# Substitutions in an antibody Fv against a fibronectin type-III domain-containing protein

The target is a fibronectin type-III domain-containing protein from Cytophagales.

Target sequence: MLTLAPTATLELHLVPAGRRLDFTISPAQFAYVYRRGRGQHWECVARNACSPYLDRMPISPDATYEYVVQYRDASGLVTSKTPIVRVAPAMLPAIPSWVSLR

Starting Fv, with each chain numbered sequentially: VH: EVQLVQSGAEVKKPGESLKISCKGSGYSLSDSPIGWVRQMPGKGLEWMGMINLTNSAKRYSPSFQGQVTISADKSITTAYLQWSSLKASDTAMYYCARHIDLDISDALDPWGQGTLVTVSS VL: DIVMTQTPLSSPVTLGQPASISCRSSQSLLYDEDDYDLSWLQQRPGQPPRLLIYKASIRFSGVPDRFSGSGAGTDFTLKISRVEAEDVGVYYCMQALHVPPTFGGGTKVEIK

A model of the two together, with the target as the first chain:
């Protein structure tokens, strides 16, 4: 018997086109990608996502967004999920301080 | 508006087969599975299983695996619950209900009106 | 399986007085940092269940504001601030975070 089951992981990468989400998916799983702004309700942005998933939504430099991947089987039953990952202002490209003096 | 309408009450004898139905109207969401819930007389609710109407993939509660068959016909938006050989202990009210994603939470709404199955000698 | 334990089994209440129903799960229902995957259902006599509360505390559409839910971890409460005659019935808590979904044993609310 396995004493430690692998925990599903979610990795967030900032790329020029947006936020890239890397997660493991097996043939029997369907990945549902959820996104929310801080204090907002979760929005399902993809129902059968492939990894990596690229979220192209533009975000402002001061925005905080959260992602989680929920795994379902073919019947639609939730079987597992990843931890939440966050896009914090410190993770976004900073606007240089000299821009704010204009 | 989604509504679930179930087939009518059944009176059966032990050993007979039975197939009851749950038809959705206004049902267009491919990812909203239909669940089946048993309520024995004077008792609480028991989740029996669910089925994805789009692909007929199903999941059973361990307590009901092998006891019933869940199936669907997506062309008429209908789920079925079926016994090959009824027992007196199958006497109960059977509900269908939609599994709905409410802000990432899984809940049951709406519910069908129920199908009373009575199995007696 | 997650065991859901409700107390009391029966709650006779005078019209216009509050009612409080407890639900305890055998494991945490924490979905993420702040969200709990717990719902409350109402079953009026002779009727199918209907959804009242989801995510422990959010009223479903069309549910009167005299119904409120609270709780965290493993301990949850449904409150009816002023019981009306139409509130007679059996109330169930339900979890769907862990497979299989399970229900509490029910709490009967009745007018005394």
């Amino acid at each position: 018997m396995l004493t430690l089951a692998p925990t599903a992981t979610l990795e967030l990468h900032l790329v020029p086109a947006g936020r890239r989400l890397d997660f493991t998916i097996s043939p029997a799983q369907f990945a549902y990608v959820y996104r929310r702004g801080r204090g907002q309700h979760w929005e399902c942005v993809a129902r059968n996502a492939c990894s990596p998933y690229l979220d192209r939504m533009p975000i402002s430099p001061d925005a905080t967004y959260e992602y989680v991947v929920q795994y379902r089987d073919a019947s639609g039953l939730v079987t597992s999920k990843t931890p939440i990952v966050r896009v914090a202002p410190a993770m976004l490209p900073a606007i240089p301080s000299w821009v704010s003096l204009r | 508006e989604v509504q679930l309408v179930q087939s009518g009450a059944e009176v059966k004898k032990p050993g007979e087969s039975l197939k009851i139905s749950c038809k959705g109207s206004g049902y267009s969401l491919s990812d909203s599975p239909i669940g089946w819930v048993r309520q024995m007389p004077g008792k609480g609710l028991e989740w029996m299983g669910m089925i994805n109407l789009t692909n007929s993939a199903k999941r059973y509660s361990p307590s009901f695996q092998g006891q019933v068959t869940i199936s669907a016909d997506k062309s008429i938006t209908t789920a079925y619950l079926q016994w090959s050989s009824l027992k007196a202990s199958d006497t109960a009210m059977y509900y269908c209900a939609r599994h709905i994603d409410l802000d990432i939470s899984d809940a049951l709404d709406p519910w069908g009106q129920g199908t009373l199955v009575t199995v007696s000698s | 399986d997650i065991v859901m334990t409700q107390t009391p089994l029966s709650s006779p209440v005078t019209l216009g007085q509050p009612a409080s129903i407890s639900c305890r799960s055998s494991q945490s229902l924490l979905y993420d940092e702040d969200d709990y995957d717990l719902s409350w259902l109402q079953q009026r006599p002779g009727q199918p269940p209907r959804l009242l509360i989801y995510k422990a505390s959010i009223r479903f559409s069309g549910v009167p504001d005299r119904f409120s839910g609270s709780g965290a971890g493993t301990d949850f409460t449904l409150k009816i601030s002023r019981v009306e005659a139409e509130d007679v019935g059996v109330y169930y808590c339900m979890q769907a975070l862990h497979v299989p979904p399970t229900f509490g044993g029910g709490t009967k609310v009745e007018i005394k």

All structures and outcomes here are computed predictions, and none has been tested in the lab.

## Heavy Asn52→Ile, heavy Lys58→Asp and light Asp32→Gly

With heavy Asn52→Ile and Lys58→Asp in CDR-H2 and light Asp32→Gly in CDR-L1, the predicted interface is likely worse than that of the starting design. Neither version docks in a reliable position, so contacts cannot explain the difference. The starting design remains the parent sequence.

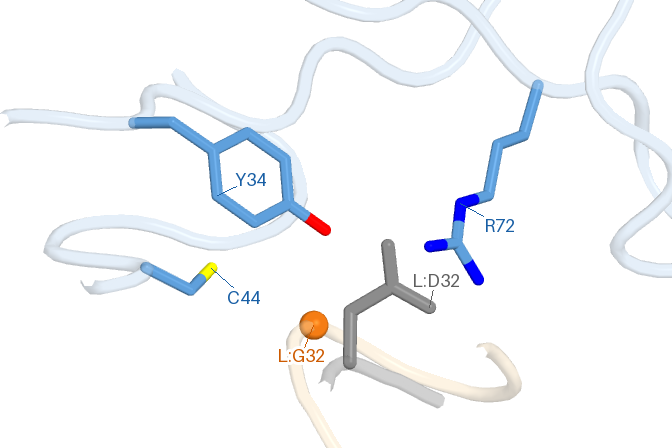
Light Asp32→Gly, with the old binder laid onto the new pose, the old side chain in gray, the new in orange, and target Tyr34, Cys44 and Arg72 in blue. Dashes in these pictures mark polar contacts in a single prediction; some don't hold up in repeat predictions, and the text doesn't count them.

## Light Pro101→Trp

If the binder takes light Pro101→Trp in CDR-L3, its complex is predicted to form more readily. The Fv now has a defined pose, although the tryptophan only grazes target Leu77, which hardly explains the gain by itself. This variant becomes the parent sequence.

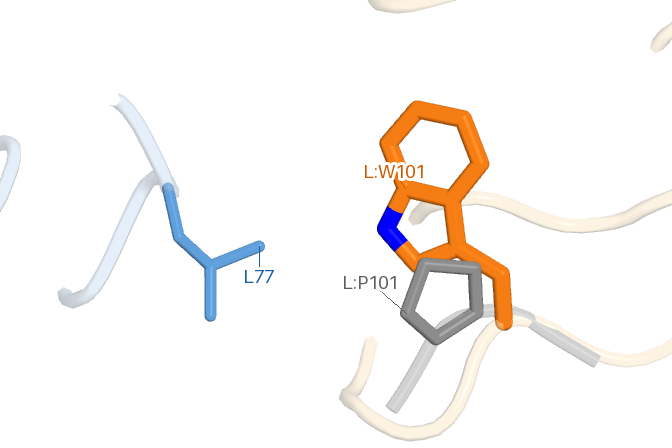
Light Pro101→Trp with target Leu77.

## Heavy Lys58→Ala, heavy Ile104→Met and light Ala96→Thr

Against the parent sequence, the variant with heavy Lys58→Ala, heavy Ile104→Met and light Ala96→Thr is predicted to bind tighter. In CDR-H3, methionine keeps isoleucine's packing against target Tyr34 and Trp42 and its backbone hydrogen bond to target Gln70, while the longer, unbranched side chain also reaches target Val68.

Heavy position 58 skims target Ser75 either way, light position 96 has no lasting contact, and light Tyr31 loses a hydrogen bond to target Gln70. No single substitution can be given the credit, and all three carry forward.

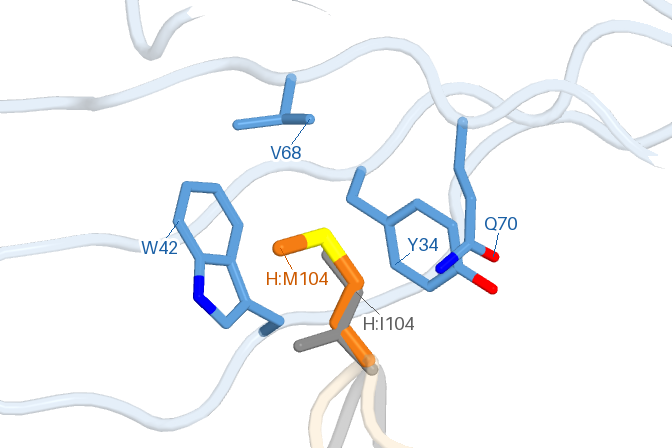
Heavy Ile104→Met with target Tyr34, Trp42, Val68 and Gln70.

## Heavy Ala107→Val

If we introduce heavy Ala107→Val in CDR-H3, we expect binding to hold about steady. Neither residue engages the target consistently, and heavy Met104 loses its backbone hydrogen bond to target Gln70 at no evident cost. The parent sequence keeps alanine.

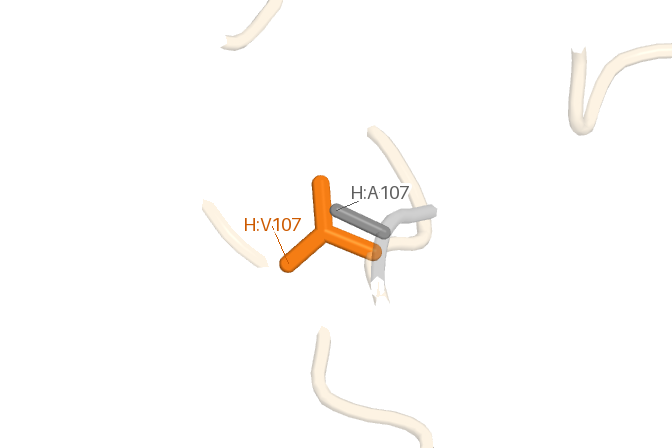
Heavy Ala107→Val, with no target residue close enough to draw.

## Heavy Ala57→Gly

The modeled complex suggests that heavy Ala57→Gly in CDR-H2 loosens binding. Alanine rests against target Ala74 and Ser75, whereas glycine only brushes them, and the pose shifts. Losing the methyl group may cost packing and free the loop in this parent sequence, so alanine's role could be partly structural. It stays in place.

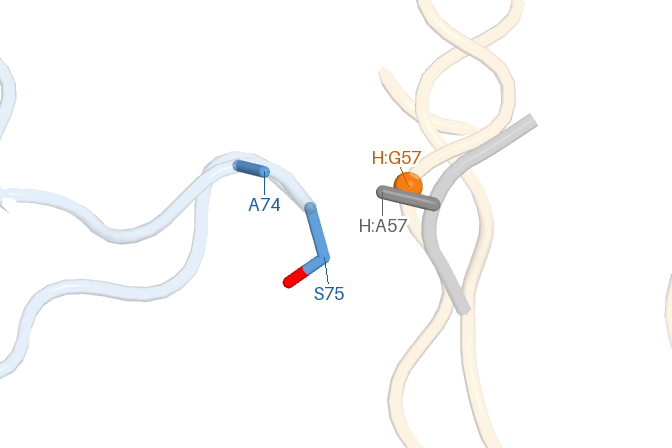
Heavy Ala57→Gly with target Ala74 and Ser75.

## Heavy Met104→Phe

For heavy Met104→Phe, the predicted interface is likely worse than that of the parent sequence. The ring keeps the packing with target Tyr34, Trp42 and Val68 and extends it to Gln70 and Lys81, but the backbone hydrogen bond to Gln70 disappears. That bond was also lost with heavy Ala107→Val, without penalty, so an awkward fit of the rigid ring may matter more. Methionine is retained.

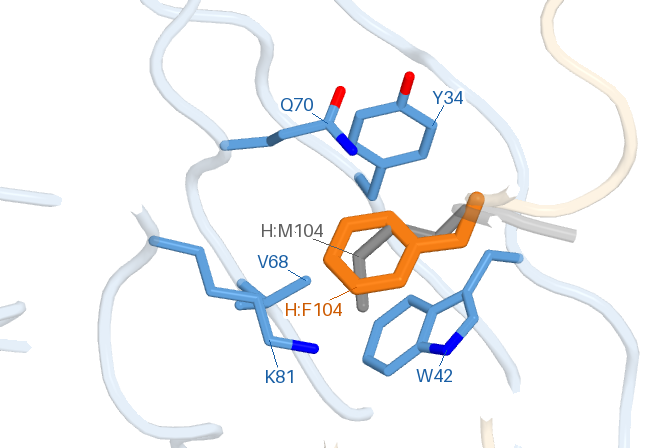
Heavy Met104→Phe with target Tyr34, Trp42, Val68, Gln70 and Lys81.

## Heavy Met50→Thr

With heavy Met50→Thr in CDR-H2, the complex is expected to form more readily. Methionine lies across target Ser75, Gly76 and Leu77, while threonine meets only Leu77. The shorter side chain may give this target loop room to settle. Threonine joins the parent sequence.

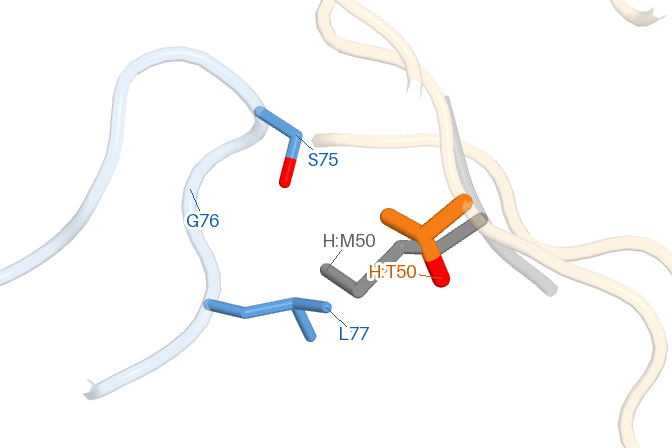
Heavy Met50→Thr with target Ser75, Gly76 and Leu77.

## Heavy Ala57→Gly alongside heavy Thr50

Set against the new parent sequence, heavy Ala57→Gly is predicted to bind about the same. Alanine now leans only on target Ala74, and glycine makes glancing contact with Ala74 and Ser75. There may be less packing to lose than before, a reminder that a substitution's effect depends on its neighbors. Glycine is not adopted.

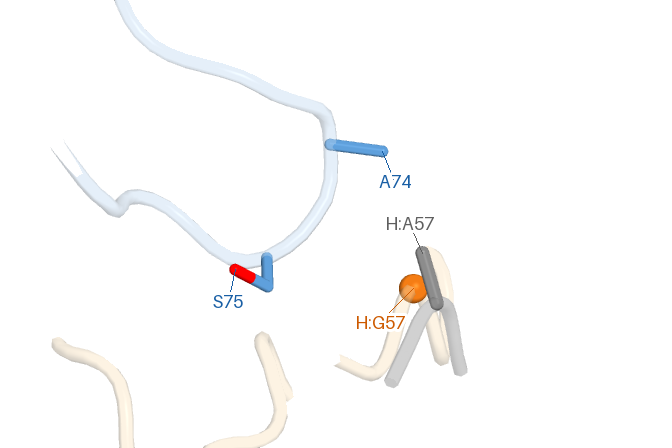
Heavy Ala57→Gly with target Ala74 and Ser75.

## Light Glu33→Asp

If we introduce light Glu33→Asp in CDR-L1, the prediction is steady binding. The shorter acid gives up packing against target Ile84 but keeps the salt bridge to target Arg86, suggesting that this packing is dispensable while the charge pair remains. Glutamate stays.

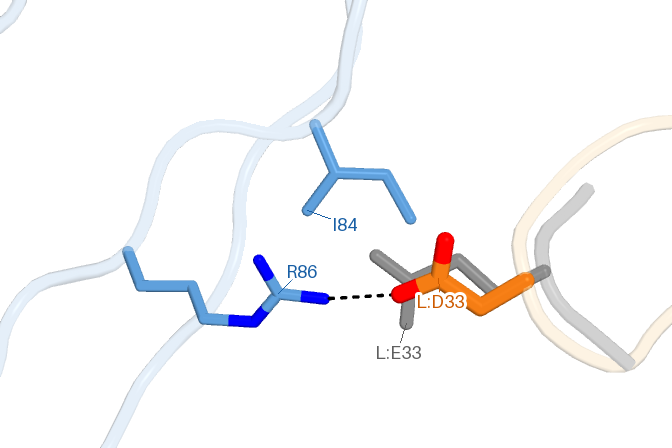
Light Glu33→Asp with target Ile84 and Arg86.

## Light Tyr31→Leu

The modeled complex suggests that light Tyr31→Leu in CDR-L1 loosens binding. Tyrosine lies against target Lys81 and hydrogen bonds to it through its own backbone. Leucine contacts target Lys81 and Ile84, pairing backbone to backbone with the latter.

The pose shifts, and the heavy chain feels it. Target Leu77 trades heavy Trp47 for heavy Pro33 and Asn52, and Asn52 moves its hydrogen bond from the backbone of target Ala74 to that of Ser75. The aromatic ring may help position the whole Fv, and the parent sequence keeps it.

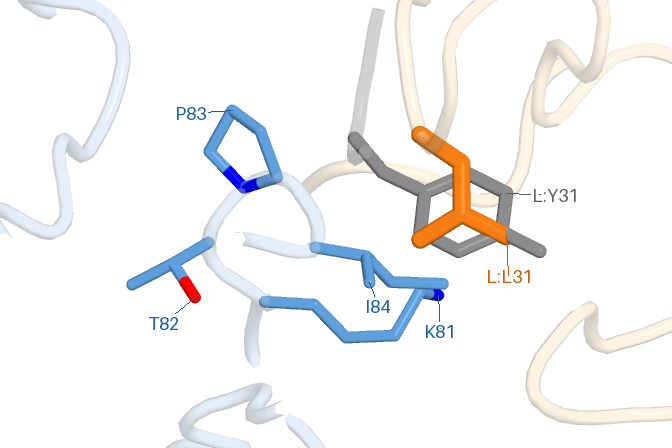
Light Tyr31→Leu, with the old binder laid onto the new pose, beside target Lys81, Thr82, Pro83 and Ile84.

## Heavy Ser105→Thr

For heavy Ser105→Thr in CDR-H3, the predicted interface is likely on a par with that of the parent sequence. Neither side chain holds a contact with the target, so the extra methyl group seems to have little to act on. Serine remains.

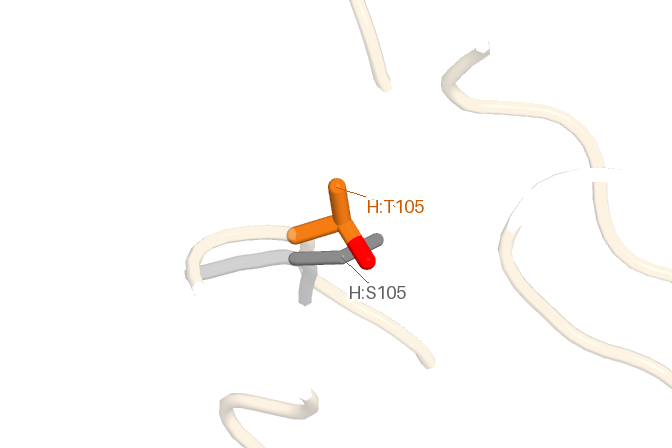
Heavy Ser105→Thr, with no target residue close enough to draw.

## Heavy Pro33→Gln, light Tyr31→Trp and light Glu33→Leu

If the binder takes heavy Pro33→Gln, light Tyr31→Trp and light Glu33→Leu, its complex is predicted to form about as readily. In CDR-H1, glutamine sits against target Gly76, where proline only skimmed Ser75 and Gly76. Tryptophan covers target Val68, Lys81 and Ile84 but lacks the backbone hydrogen bond to Lys81. Leucine still meets target Ile84 but cannot form the salt bridge to Arg86. Added packing may offset the lost polar contacts, though the effects cannot be separated. None of the three is kept.

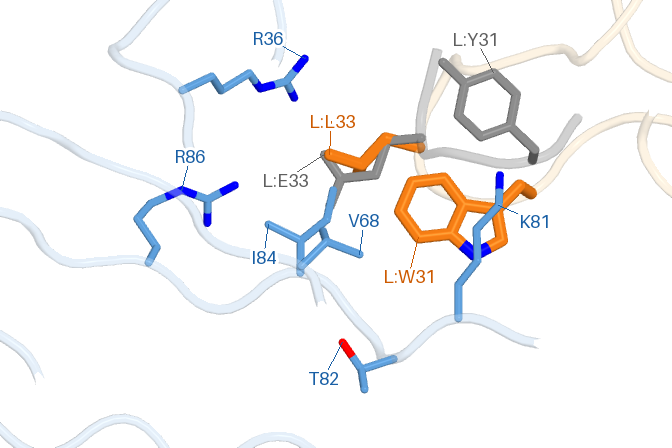
Light Tyr31→Trp and Glu33→Leu with target Arg36, Val68, Lys81, Thr82, Ile84 and Arg86.

## Heavy Asp31→Gln, heavy Ile51→Tyr and light Val99→Met

Against the parent sequence, the variant with heavy Asp31→Gln, heavy Ile51→Tyr and light Val99→Met is predicted to bind far more weakly. It no longer docks reliably. In the parent sequence, Asp31 in CDR-H1 has no stable contact, Ile51 in CDR-H2 grazes target Ser75, and Val99 in CDR-L3 presses on target Leu77. Larger side chains might crowd that target loop, but the cause is not isolated. The variant is dropped.

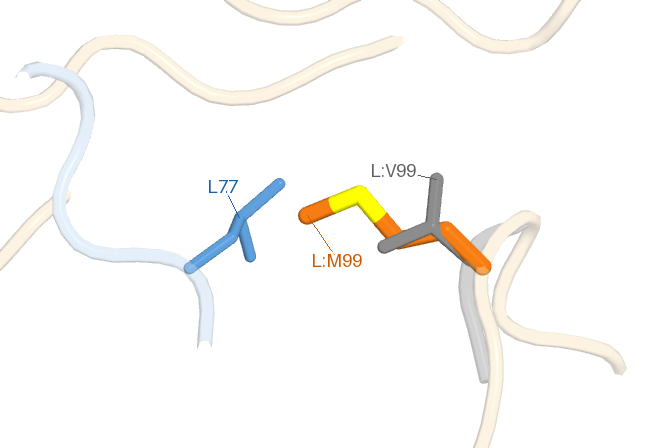
Light Val99→Met, with the variant laid onto the earlier design's pose, beside target Leu77.

## Light Asp35→Glu

If we introduce light Asp35→Glu in CDR-L1, we expect tighter binding. Aspartate scarcely reaches target Arg36 and Trp42, whereas glutamate forms a salt bridge with the first and a hydrogen bond with the second. One more methylene appears to bring the same charge into range. Light Tyr31 also gains packing against target Val68, although light Glu33 now sits near the like-charged target Glu66. The substitution carries forward.

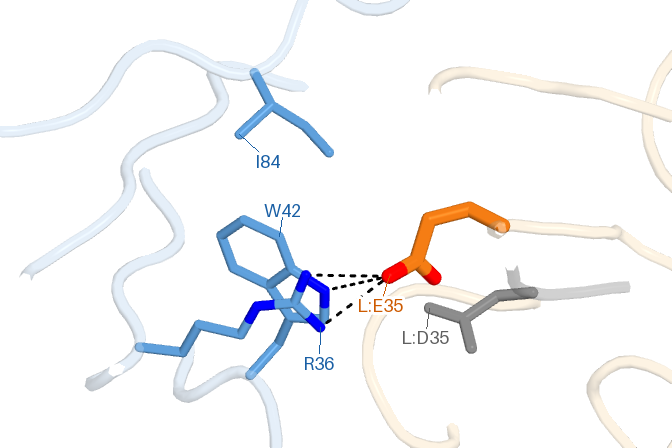
Light Asp35→Glu with target Arg36, Trp42 and Ile84.

## Light Tyr31→Asn

The modeled complex suggests that light Tyr31→Asn greatly loosens binding. Tyrosine now spans target Val68, Lys81 and Thr82 and hydrogen bonds to the Thr82 backbone. The small, polar asparagine holds no steady contact, and the Fv adopts a different pose. Together with the leucine and tryptophan variants, this points to a need for a large aromatic surface. Tyrosine stays.

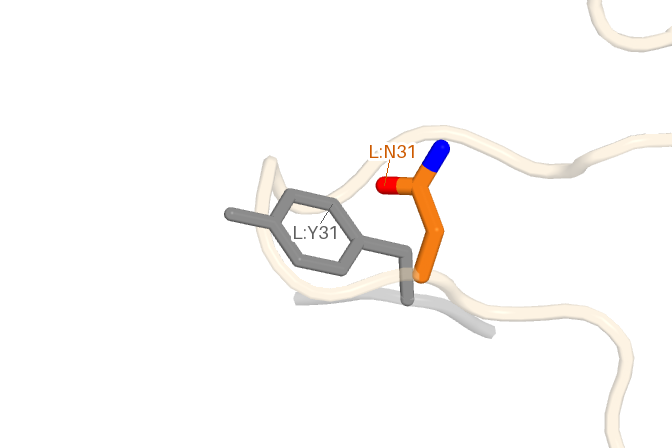
Light Tyr31→Asn, with the old binder laid onto the new pose and no target residue close enough to draw.

## Light Lys55→Asn

For light Lys55→Asn in CDR-L2, the predicted interface is likely worse than that of the parent sequence. Lysine sits near the like-charged target Arg36, while asparagine has no lasting contact, and heavy Asp101 gains a salt bridge to target Arg72. Both changes look favorable, so the contacts do not explain the result. Lysine is retained.

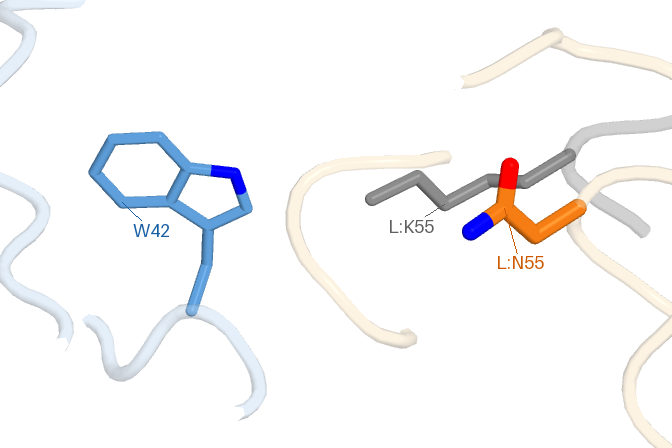
Light Lys55→Asn with target Trp42.

## Heavy Asp101→Ile

With heavy Asp101→Ile in CDR-H3, the complex is expected to form less readily. Aspartate lies against target Tyr34 and hydrogen bonds to it. Isoleucine's side chain cannot make that bond and only brushes target Tyr34, Gln70, Arg72 and Val78. Heavy Asp106 also swaps its salt bridge to target Arg72 for packing against Val78, and light Val99 loses target Leu77. The site seems to favor a polar partner, and aspartate stays.

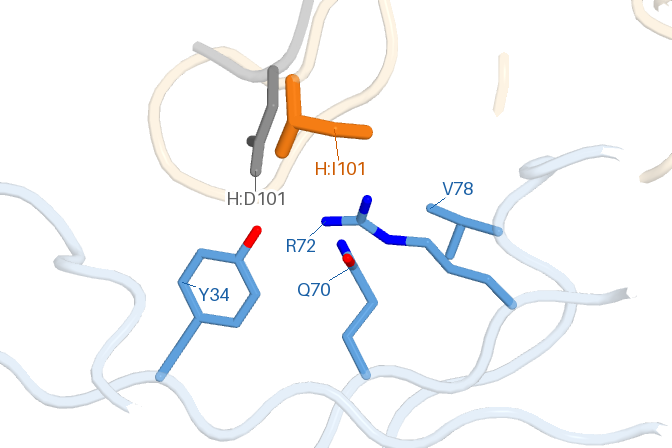
Heavy Asp101→Ile with target Tyr34, Gln70, Arg72 and Val78.

## The resulting design

The best design carries heavy Met50→Thr, Lys58→Ala and Ile104→Met, with light Asp35→Glu, Ala96→Thr and Pro101→Trp. It is predicted to bind far better than the starting Fv, with moderate confidence in the modeled interface.

Final sequence: VH: EVQLVQSGAEVKKPGESLKISCKGSGYSLSDSPIGWVRQMPGKGLEWMGTINLTNSAARYSPSFQGQVTISADKSITTAYLQWSSLKASDTAMYYCARHIDLDMSDALDPWGQGTLVTVSS VL: DIVMTQTPLSSPVTLGQPASISCRSSQSLLYDEDEYDLSWLQQRPGQPPRLLIYKASIRFSGVPDRFSGSGAGTDFTLKISRVEAEDVGVYYCMQTLHVPWTFGGGTKVEIK

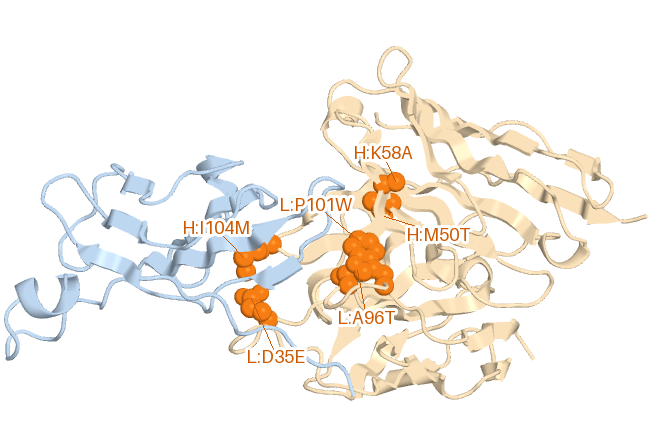
The whole final complex, with the target in pale blue, the binder in pale orange and side chains that differ from the start as orange spheres.

## What this target wants from a binder

The predictions favor a snug but uncrowded pocket for target Leu77, built from heavy Trp47, Thr50, Arg59 and His99 with light Val99 and Trp101. Beside it, heavy Asn52 and Asn55 hydrogen bond to the backbone of target Ala74. They also favor a flexible hydrophobic side chain at heavy 104, against target Tyr34, Trp42 and Val68, and a large aromatic at light 31, over target Lys81.

Around that packing, the modeled interface uses acids with enough reach. Light Glu33, Glu35 and Asp37 pair with target Arg86, Arg36 and Lys81 respectively, heavy Asp106 pairs with target Arg72, and heavy Asp101 hydrogen bonds to target Tyr34.

The predictions argue against phenylalanine at heavy 104, isoleucine at heavy 101, smaller nonaromatic residues at light 31 and, for unclear reasons, asparagine at light 55. Added bulk near target Ser75 to Leu77 calls for judgment by position: the predictions favor tryptophan at light 101, but the compact threonine at heavy 50.